# Reshaping an antibody interface with NADH dehydrogenase 1 alpha subcomplex subunit 2

The starting design is an antibody Fv that sits against the target's strands and adjoining loops. The target is NADH dehydrogenase [ubiquinone] 1 alpha subcomplex subunit 2, from Boreoeutheria.

Target sequence: MAAAAASRGIGAKLGLREIRIHLCQRSPGSQGVRDFIEKRYVELKKANPDLPILIRECSDVQPKLWARYAFGQEKNVPLNNFSADQVTRALENVLKPEASTED

Starting design: VH: EVQLVESGGGVVQPGRSLRLSCAASGFTFSRYSMHWVRQAPGKGPEWVAVIGYDGSEKHSADSVKGRFTISRDNSFNTLYLQMNSLGPEDTAVYYCARDGGPSTDEGGYYDEYFWGQGTLVTVSS VL: QSVLTQPPSVSGAPGQRVTISCTGSSSNIGAGFIVHWYQQLPGRAPKLLIFDDSERASGVPDRFSGSKSGTSASLAITGLQTEDEAYYYCQSFDFSTDGLVFGGGTKVTVL

Predicted starting complex, target first:
């Protein structure tokens, strides 16, 4: 299912395959991520219905956003001490097509 | 134990072709993307090409596009690099490398990148 | 002219700390793409040392550490030992070329 959707031909751009959001259930540094999940996640998921988005709560982890692309390539965005608005913008940034290198 | 063994290197004249092979063992070859990476004498590594786990996606560096073709045969656990129109700038040790990223969407893991020992290609008259 | 810029050499006495910088751009490290580090001993293939910016590969001592910030990454070696004398390469991904990019390498010399 997801493998078929992710196996597109290689073109000029690396396609986004999955997002993972790591957070701590209790730490203050993950509060913005928890707030984002409560208030904004559903709308973001509705806007991106075919993209897997995984939420992983663990004890004592630094909150991070991970984006996985073709060939196992990944990038990460630290979310420690982000507000829910900053988390939203970080996710929207990852969801945009990569910007042109021309001005 | 993971092993990647490259073969097919040698000395060739400019303009000729060469096909490299990489035999894989010690892991489930069909679950990993694979790369060719080359290293010219005295220089850092240069990425050459990548092929997805099932062979349906592939991409190569601009410096070799149109001349080199990456392919794989998952039934024989072998990665290939067909190199056409070779020039002196292609002289390097060629390594096959296993990608460390997830090969499936079912809870993939980051495994370590692993490099073979390399095979030397020398292009000279 | 590697896409990622590393100093050609660094040196230190046994027991000292050395750092190796790896400077990229907004299309690779600056976009958040992960950085790997490799150690290459003379006559050998490169071997993974640090993956996912800061994680040590199997068997790598904790005196090796990696970090990433902005458009740059750094490898630190504390408690420098003679066996650390090698070439070190950083590696990331570049979305403008859709390919892996490497540094030109840094020779670490133990005095």
């Amino acid at each position: 299912m997801a493998a078929a959707a992710a196996s597109r031909g290689i073109g000029a751009k690396l396609g986004l395959r999955e997002i993972r959001i790591h957070l701590c259930q209790r730490s203050p540094g993950s509060q913005g991520v928890r707030d984002f999940i409560e208030k904004r996640y559903v709308e973001l998921k509705k806007a991106n219905p075919d993209l897997p988005i995984l939420i992983r709560e663990c004890s004592d982890v630094q909150p991070k956003l991970w984006a996985r692309y073709a060939f196992g390539q990944e990038k990460n965005v630290p979310l420690n001490n982000f507000s829910a608005d900053q988390v939203t913008r970080a996710l929207e940034n990852v969801l945009k097509p990569e910007a042109s290198t021309e001005d | 134990e993971v092993q990647l063994v490259e073969s097919g290197g040698g000395v060739v004249q400019p303009g000729r072709s060469l096909r490299l092979s990489c035999a894989a063992s010690g892991f489930t070859f069909s679950r990993y993307s694979m790369h060719w990476v080359r290293q010219a004498p005295g220089k850092g590594p240069e990425w050459v090409a990548v092929i997805g786990y099932d062979g349906s996606e592939k991409h190569s560096a601009d410096s070799v596009k149109g001349r080199f073709t990456i392919s794989r045969d998952n039934s024989f656990n072998t990665l290939y690099l067909q190199m056409n129109s070779l020039g002196p700038e292609d002289t390097a040790v060629y390594y096959c490398a296993r990608d460390g990223g997830p090969s499936t969407d079912e809870g993939g893991y980051y495994d370590e990148y692993f490099w073979g020992q390399g095979t030397l290609v020398t292009v000279s008259s | 002219q590697s896409v990622l810029t590393q100093p050609p050499s660094v040196s230190g006495a046994p027991g000292q700390r050395v750092t190796i910088s790896c400077t990229g751009s907004s299309s690779n490290i600056g976009a958040g793409f992960i950085v790997h580090w490799y150690q290459q001993l003379p006559g050998r293939a490169p071997k993974l040392l640090i993956f996912d910016d800061s994680e040590r590969a199997s068997g790598v001592p904790d005196r090796f550490s990696g970090s990433k910030s902005g458009t740059s990454a750094s490898l630190a070696i504390t408690g420098l030992q003679t066996e650390d004398e090698a070439y070190y390469y950083c590696q990331s991904f570049d979305f403008s070329t859709d390919g892996l990019v490497f540094g030109g390498g840094t020779k670490v010399t133990v005095l």

Numbering is sequential along each chain. Binder residues carry VH or VL; all others are the target's. VH Ser33, VH Val50 and VH Glu57 surround Phe71, and the last also forms a salt bridge with Arg17. CDR-L1 lies along Glu74 to Asn76, making backbone hydrogen bonds.

Structures and outcomes alike come from a structure prediction model, with no binding measured. Each round modifies the baseline, the best design so far.

## Round 1: VH Ser33 to Met, VH Gly101 to Arg, VL Asp98 to Glu

VH Ser33 (CDR-H1) touches Phe71, VL Asp98 (CDR-L3) touches Lys13, and VH Gly101 (CDR-H3) has no steady partner. What do longer side chains do?

Prediction: The design ranks better and becomes the baseline. VH Met33 keeps Phe71 as the pose shifts, while VH Asp99 loses its hydrogen bond to Gln73. New salt bridges, VH Arg101 to Glu74 and VL Glu98 to Lys13, may outweigh the arginine's closeness to positive Arg20 and Arg68.

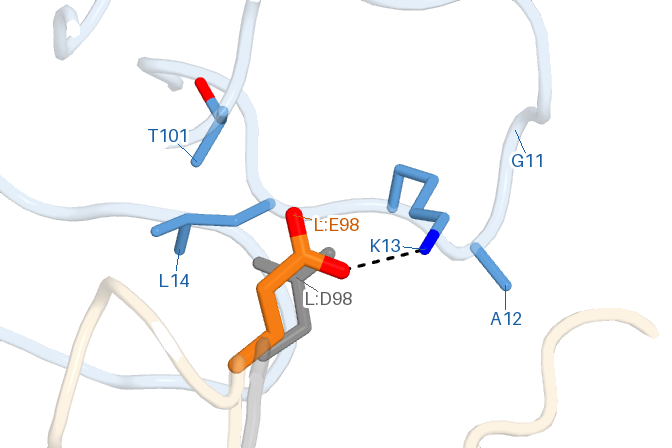
VL Asp98 to Glu near Lys13 and Leu14, with the old side chain gray, the new one orange and target residues blue. These views use one predicted model apiece and draw its polar contacts as dashes; the text follows the consensus of the predictions, so the two can differ.

## Round 2: VH Val50 to Ile, VL Phe33 to Leu, VL Asp53 to Asn

VH Val50 (CDR-H2) meets Phe71, VL Phe33 (CDR-L1) lies against Tyr69, Glu74 and Lys75, and VL Asp53 (CDR-L2) hydrogen-bonds to Asn76. How do these conservative replacements fare?

Prediction: The variant is predicted to bind worse. VH Ile50 retains Phe71, but VL Leu33 moves to Ile10 and VL Asn53 only grazes Asn76. The shifted pose loses CDR-L1's backbone bonds to Glu74 and Asn76, a likely cost.

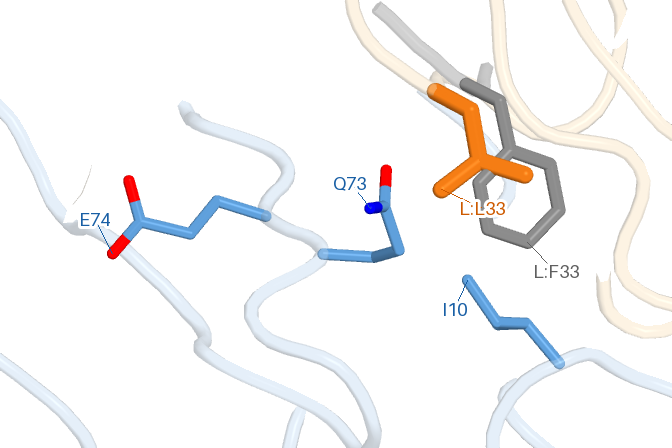
VL Phe33 to Leu near Ile10, Gln73 and Glu74, with the old binder overlaid on the new pose.

## Round 3: VH Tyr110 to Ser, VL Asp53 to Tyr, VL Phe93 to Ala

VH Tyr110 (CDR-H3) now lacks steady contact, VL Asp53 bonds to Asn76, and VL Phe93 (CDR-L3) rests on Leu14 and Gln73. What follows from redistributing aromatic rings?

Prediction: The design ranks far worse, with no reliable pose. Losing the VL Phe93 ring or the VL Asp53 bond could be responsible.

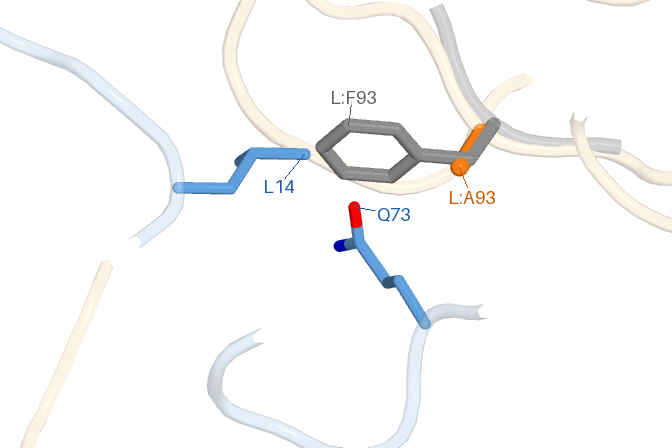
VL Phe93 to Ala, with Leu14 and Gln73.

## Round 4: VH Arg101 to Lys, VL Gly32 to Pro, VL Phe95 to Ile

VH Arg101 pairs with Glu74, VL Gly32 (CDR-L1) bonds backbone to backbone with Asn76, and VL Phe95 (CDR-L3) touches Glu98. Which way does the ranking move?

Prediction: The predicted effect is negative, and the binder cannot be placed confidently. Proline restricts the backbone and lacks an amide hydrogen, so it may disturb the pairing with Asn76.

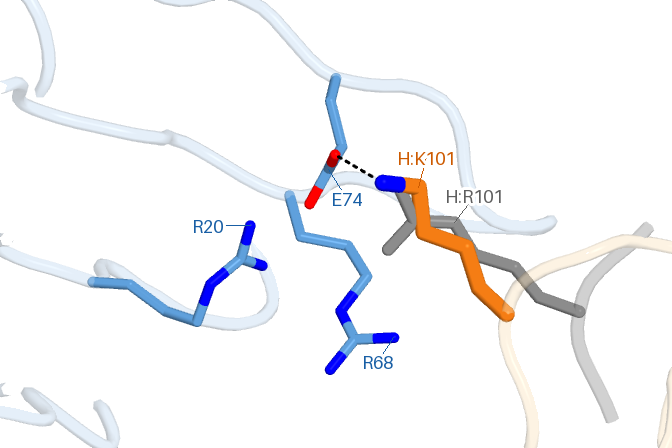
VH Arg101 to Lys, with Arg20, Arg68 and Glu74.

## Round 5: VH Lys58 to Ile, VL Asp53 to Asn, VL Phe95 to Gly

VH Lys58 (CDR-H2) skims Phe71, VL Asp53 bonds to Asn76, and VL Phe95 meets Glu98. What happens without two charges and a ring?

Prediction: The result is inferior by the score. Neither VH Ile58 nor VL Gly95 holds a partner, and VL Asn53 again hardly reaches Asn76. The pose moves, separating VH Glu57 from Phe71 and VL Phe93 from Leu14; this thinner packing probably contributes.

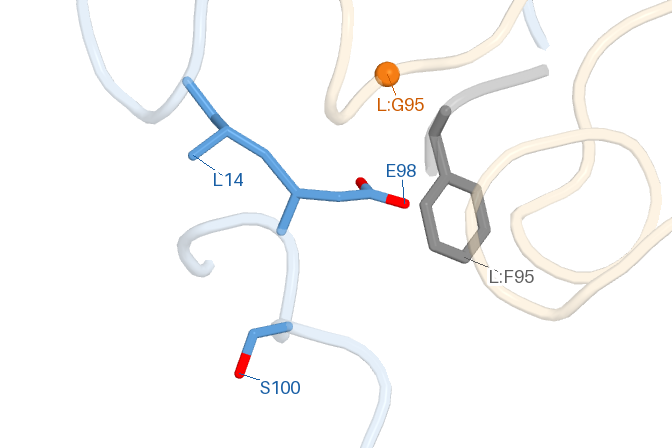
VL Phe95 to Gly, with Leu14, Glu98 and Ser100.

## Round 6: VH Lys58 to Tyr, VL Ile34 to Met, VL Phe95 to Val

VL Ile34 (CDR-L1) contacts Trp66 and Glu74, sharing a backbone bond with the latter. VH Lys58 still skims Phe71 and VL Phe95 meets Glu98. How does this combination compare?

Prediction: It is expected to reduce affinity. In a shifted pose, VH Tyr58 reaches Arg8 and Gly9, and VL Val95 reaches Leu14 and Ala99. However, VL Met34 keeps only Trp66, and VL Asp53 releases Asn76. The strand's hydrogen bonds seem worth more than the new contacts.

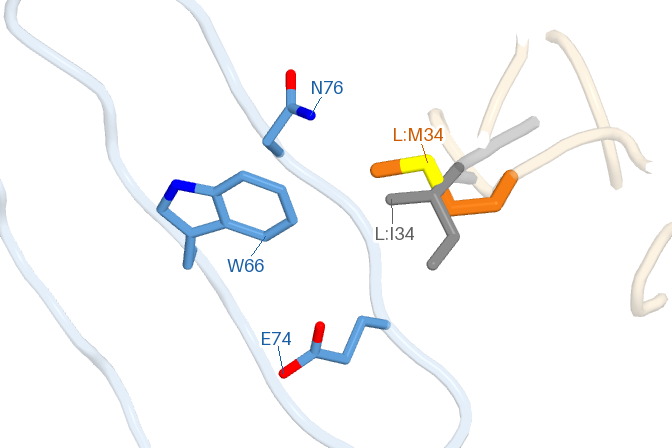
VL Ile34 to Met, with Trp66, Glu74 and Asn76.

## Round 7: VH Asp99 to Ile, VH Ser103 to Asp, VL Ile34 to Val

In CDR-H3, VH Asp99 brushes Phe71 and VH Ser103 has no stable contact. VL Ile34 holds Trp66 and Glu74. What is the net effect?

Prediction: The design is predicted to bind better, and all three replacements carry forward. VL Val34 keeps Trp66 and the backbone bond to Glu74. Neither new VH residue steadily touches the target, so the contacts leave the gain unexplained.

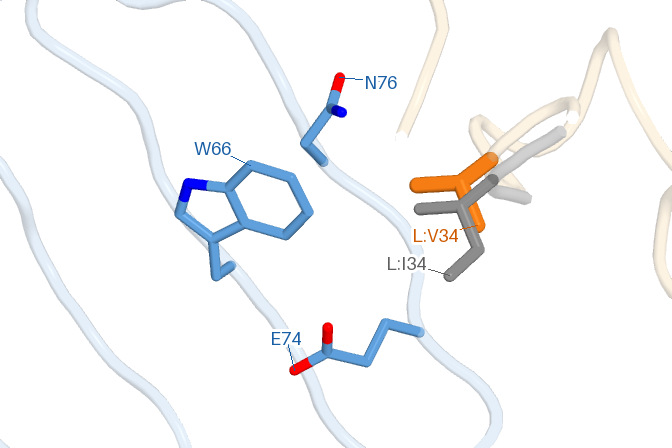
VL Ile34 to Val, with Trp66, Glu74 and Asn76.

## Round 8: VL Phe33 to Val, VL Asp52 to Asn, VL Phe95 to Leu

VL Phe33 spans Tyr69, Glu74 and Lys75. VL Asp52 (CDR-L2) touches Trp66 near the like-charged Glu74, and VL Phe95 meets Glu98 and Ala99. What comes of trading two rings and a charge?

Prediction: The predicted effect is strongly negative. As the pose shifts, VL Val33 retains only Lys75, VL Asn52 scarcely meets Trp66, and VL Leu95 moves to Tyr69. Valine is probably too small to cover the phenylalanine's patch.

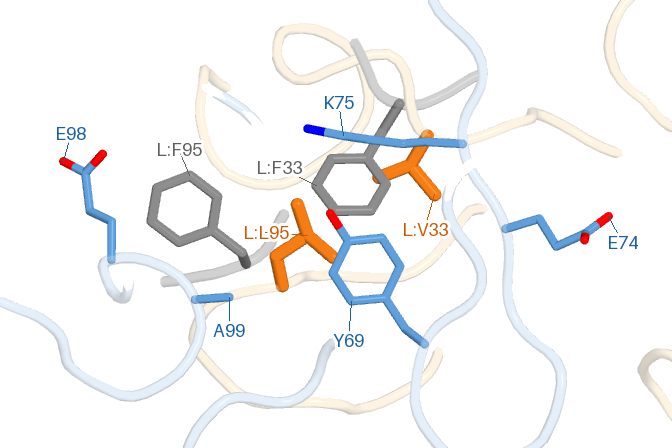
VL Phe95 to Leu and VL Phe33 to Val, with Tyr69, Glu74, Lys75 and Glu98.

## Round 9: VH Tyr110 to Ile, VL Val34 to Gly, VL Phe95 to Asp, VL Leu100 to Val

VL Val34 holds Trp66 and Glu74, and VL Phe95 meets Glu98 and Ala99. VL Leu100 (CDR-L3) grazes Gln73, while VH Tyr110 has no steady partner. How do smaller residues fare?

Prediction: They rank far worse, leaving the pose uncertain. Glycine offers Trp66 no side chain and may loosen CDR-L1, though any of the replacements could contribute.

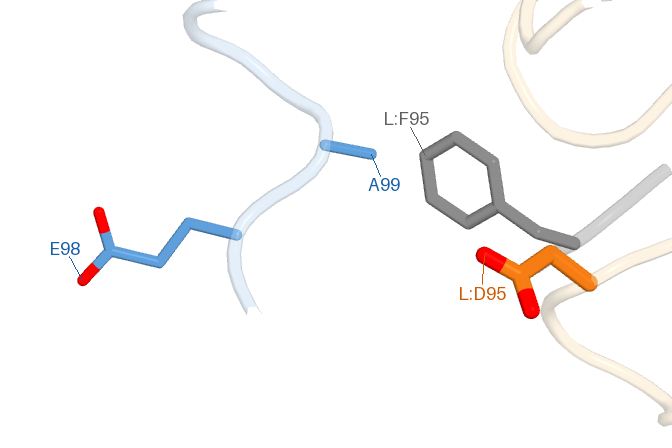
VL Phe95 to Asp, with Glu98 and Ala99.

## Round 10: VH Val50 to Glu, VL Phe33 to Met, VL Phe95 to Lys

These hydrophobic residues contact Phe71, the Tyr69 patch and Glu98, respectively. What do two charges and a flexible side chain bring?

Prediction: Modelled binding is much worse. The pose shifts, and VH Glu50 leaves Phe71 to pair with Lys13, while VH Glu57 loses its bridge to Arg17. VL Met33 touches Ile10 and Lys75, and VL Lys95 hardly reaches Glu98. A charge may fit poorly against Phe71 at VH position 50.

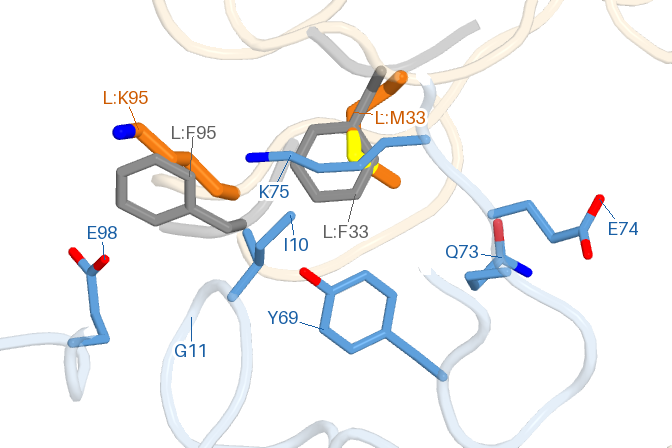
VL Phe33 to Met and VL Phe95 to Lys, with Ile10, Tyr69, Lys75 and Glu98.

## Round 11: VL Gly32 to Gln, VL Phe33 to Asn, VL Leu100 to Gln

VL Gly32 bonds to Asn76, VL Phe33 covers the Tyr69 patch, and VL Leu100 brushes Gln73. How do amides compare?

Prediction: The design is far inferior by the score, and no dependable pose emerges. Asparagine probably cannot replace the ring's broad surface, and glutamine may crowd the glycine's site.

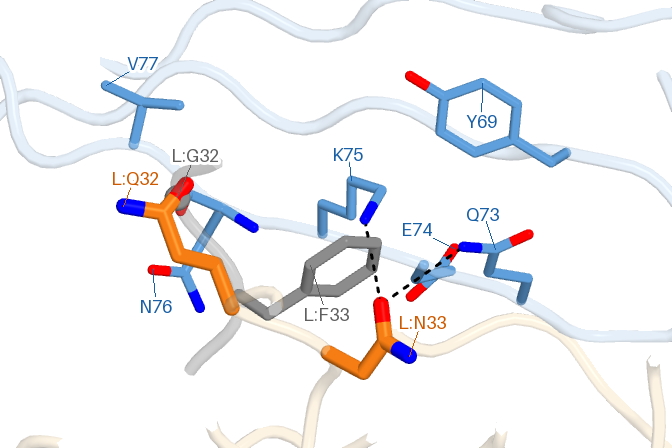
VL Phe33 to Asn and VL Gly32 to Gln, with Tyr69, Glu74, Lys75 and Asn76.

## Round 12: VH His59 to Asn, VL Val34 to Ile, VL Leu100 to Met

VH His59 (CDR-H2) touches Phe71, VL Val34 holds Trp66 and Glu74, and VL Leu100 brushes Gln73. What do these modest changes do?

Prediction: They are expected to reduce affinity. The new residues keep the same partners, and VL Ile34 adds packing against Glu74, so the contacts offer no clear reason.

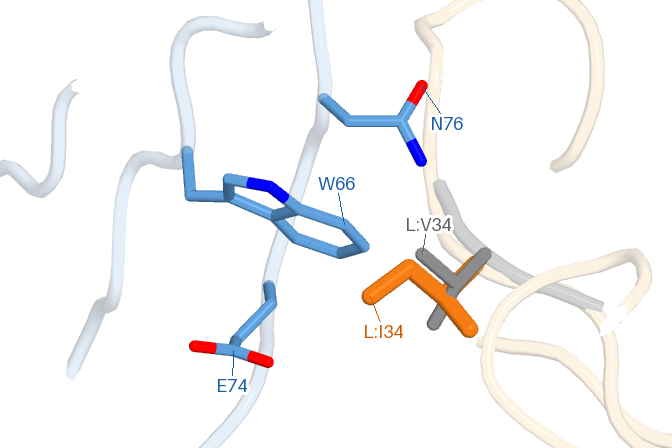
VL Val34 to Ile near Trp66, Glu74 and Asn76, with the old binder overlaid on the new pose.

## Round 13: VH Gly52 to Leu, VH Lys58 to Asn, VL Phe95 to Ile

Both CDR-H2 residues only skim Phe71, while VL Phe95 meets Glu98 and Ala99. Where does this design land?

Prediction: It ranks worse. VH Leu52 settles against Phe71, VH Asn58 stays marginal, and VL Ile95 touches Leu14 and Glu98. The pose shifts, perhaps to accommodate the leucine, but the cause is unclear.

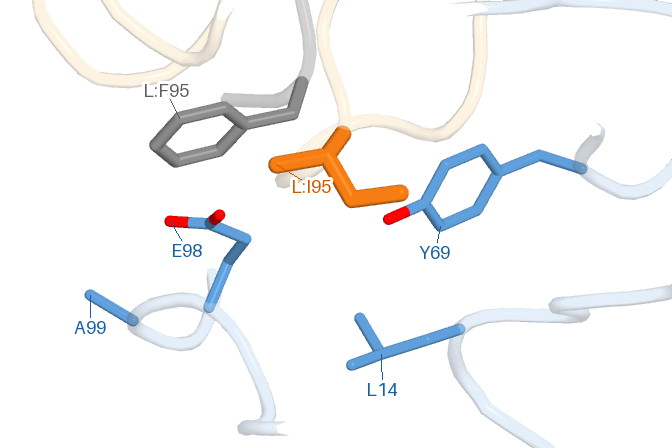
VL Phe95 to Ile, with Leu14, Tyr69, Glu98 and Ala99.

## Round 14: VH Met33 to Ser, VH Gly52 to Ser, VH Tyr113 to Ser, VL Phe95 to Asp

VH Met33 contacts Phe71 and Gly72, VH Gly52 skims Phe71, and VH Tyr113 (CDR-H3) lacks a steady partner. VL Phe95 meets Glu98 and Ala99. What do small polar residues do here?

Prediction: The predicted effect is positive, making this the baseline. VH Ser33 and VH Ser52 both touch Phe71, and VL Asp95 pairs with Lys75 despite nearby Glu98. In the shifted pose, the backbones of VH Ile99 and VH Arg101 bond to Gln73 and Gly72. Less bulk at VH position 33 may let CDR-H3 approach.

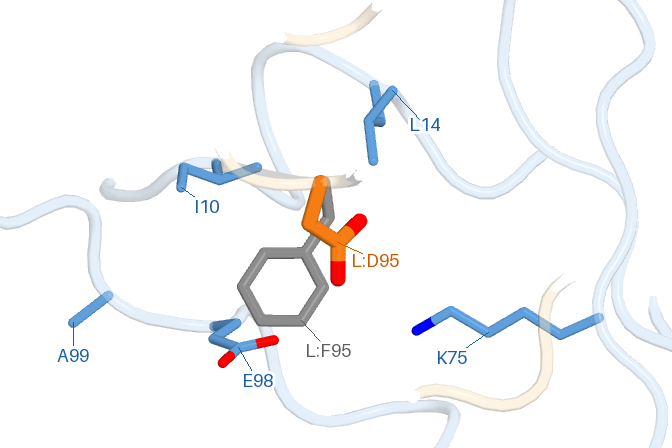
VL Phe95 to Asp, with Leu14, Lys75, Glu98 and Ala99.

## Round 15: VH Ser52 to Leu, VH Asp103 to Leu, VL Val34 to Leu

VH Ser52 touches Phe71, and VL Val34 holds Trp66 and Glu74. VH Asp103 now hydrogen-bonds to Arg68 and the backbone of Phe71 and Gly72. How do leucines compare?

Prediction: The variant is predicted to bind far worse. VH Leu52 and VL Leu34 keep their partners, but VH Leu103 merely grazes Arg68, and VH Ile99 loses Gln73. Leucine's side chain cannot hydrogen-bond, which plausibly unseats CDR-H3.

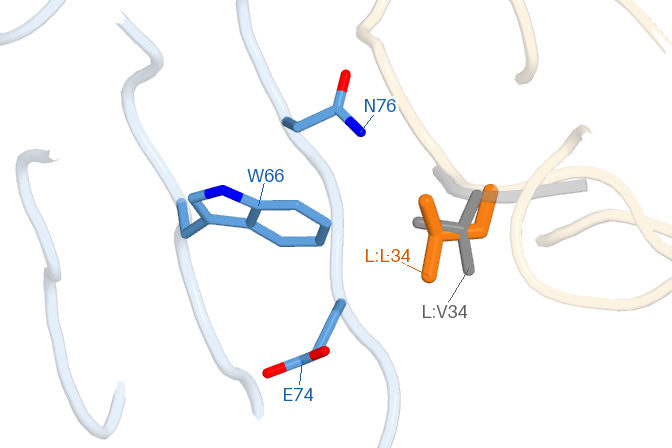
VL Val34 to Leu, with Trp66, Glu74 and Asn76.

## Round 16: VH Ser33 to Arg, VH Gly107 to Asn, VL Asp53 to Gln

VH Ser33 touches Phe71, the VH Gly107 backbone (CDR-H3) bonds to Glu18 and Arg56, and VL Asp53 bonds to Asn76. What do larger polar residues bring?

Prediction: The design ranks worse. VL Gln53 keeps Asn76, but VH Asn107 has no steady partner. VH Arg33 bonds to the Phe71 backbone yet sits near positive Arg68. Its bulk may explain why CDR-H3 also loses backbone bonds to Gly72 and Gln73.

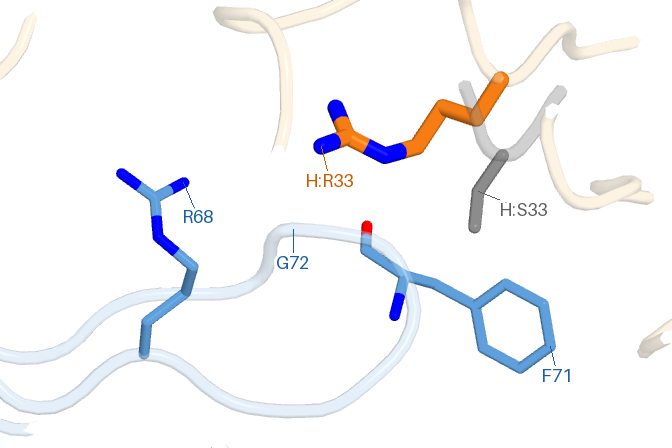
VH Ser33 to Arg, with Arg68, Phe71 and Gly72.

## Round 17: VH Ser52 to Asp, VH Arg101 to Ala, VH Asp103 to Glu

VH Ser52 touches Phe71, and VH Asp103 bonds around it. VH Arg101 pairs with Glu74, contacts Arg68 and lies near Arg20. What does a more negative surface do?

Prediction: Expected affinity is about unchanged, and the baseline stays. VH Asp52 pairs with Arg17, and VH Glu103 with Arg17 and Arg68. VH Ala101 retains the packing and the backbone bond to Gly72. The new bridges may offset losing the Glu74 bridge and the VH Asp103 hydrogen bonds.

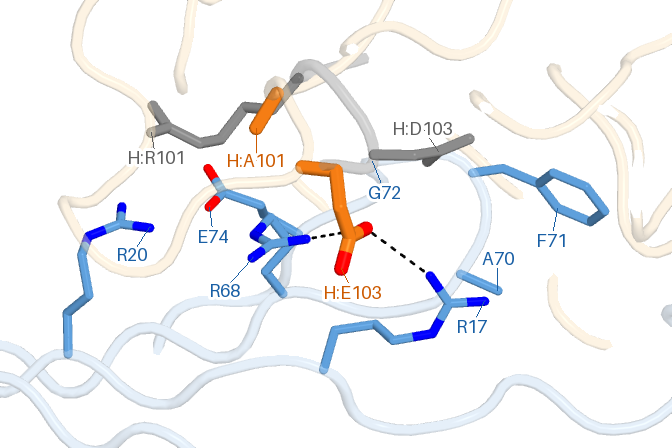
VH Arg101 to Ala and VH Asp103 to Glu, with Arg17, Arg68, Phe71 and Glu74.

## Round 18: VL Phe33 to Trp, VL Asp52 to Asn, VL Asp95 to Asn

VL Phe33 now contacts only Lys75. VL Asp52 touches Trp66 near Glu74, and VL Asp95 pairs with Lys75 near Glu98. What follows from a larger ring and two neutralized charges?

Prediction: The design is superior by the score and becomes the baseline. VL Trp33 spreads across Leu14, Tyr69, Gln73, Glu74 and Lys75. VL Asn52 keeps Trp66, while VL Asn95 has no steady contact. Broader packing and reduced repulsion could both help.

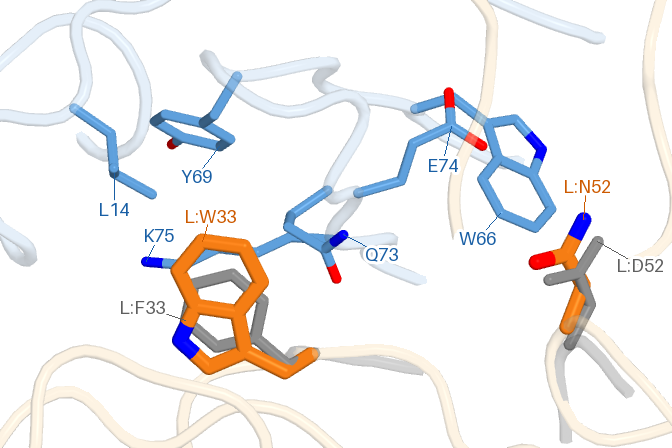
VL Phe33 to Trp and VL Asp52 to Asn, with Leu14, Trp66, Tyr69, Glu74 and Lys75.

## The final design

The round 18 design is the overall best, combining what survives from rounds 1, 7, 14 and 18. It ranks far better than the start, with a confidently predicted interface.

Final design: VH: EVQLVESGGGVVQPGRSLRLSCAASGFTFSRYSMHWVRQAPGKGPEWVAVISYDGSEKHSADSVKGRFTISRDNSFNTLYLQMNSLGPEDTAVYYCARIGRPDTDEGGYYDESFWGQGTLVTVSS VL: QSVLTQPPSVSGAPGQRVTISCTGSSSNIGAGWVVHWYQQLPGRAPKLLIFNDSERASGVPDRFSGSKSGTSASLAITGLQTEDEAYYYCQSFDNSTEGLVFGGGTKVTVL

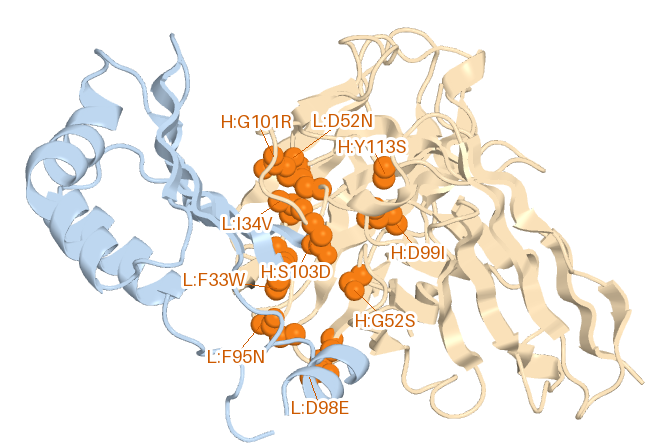
The final complex, with the target pale blue, the binder pale orange and side chains that differ from the start as orange spheres.

## What this target wants

Replacements always came in groups, so individual preferences are inferences. The predictions favor a large aromatic at VL position 33, covering Leu14, Tyr69 and Gln73 to Lys75, with VL Phe93 also against Leu14. They favor keeping CDR-L1's backbone bonds to Glu74 and Asn76, with VL Gly32 and a compact VL Val34 against Trp66. Alongside, VL Asp53 bonds to Asn76 and neutral VL Asn52 suits the spot near Glu74.

Around Phe71, they favor small residues at VH positions 33 and 52, hydrophobic VH Val50, and VH Glu57 paired with Arg17. CDR-H3 contributes backbone bonds to Gly72 and Gln73, plus an acidic residue at VH position 103. VH Arg101 bridges Glu18 and Glu74, although alanine is tolerated there when accompanied by acidic replacements.

The predictions disfavor designs that shrink VL position 33, replace VL Gly32, put a charge at VH position 50, crowd Phe71, or make VH position 103 hydrophobic. New contacts seldom appear to repay lost hydrogen bonds along Gly72 to Asn76.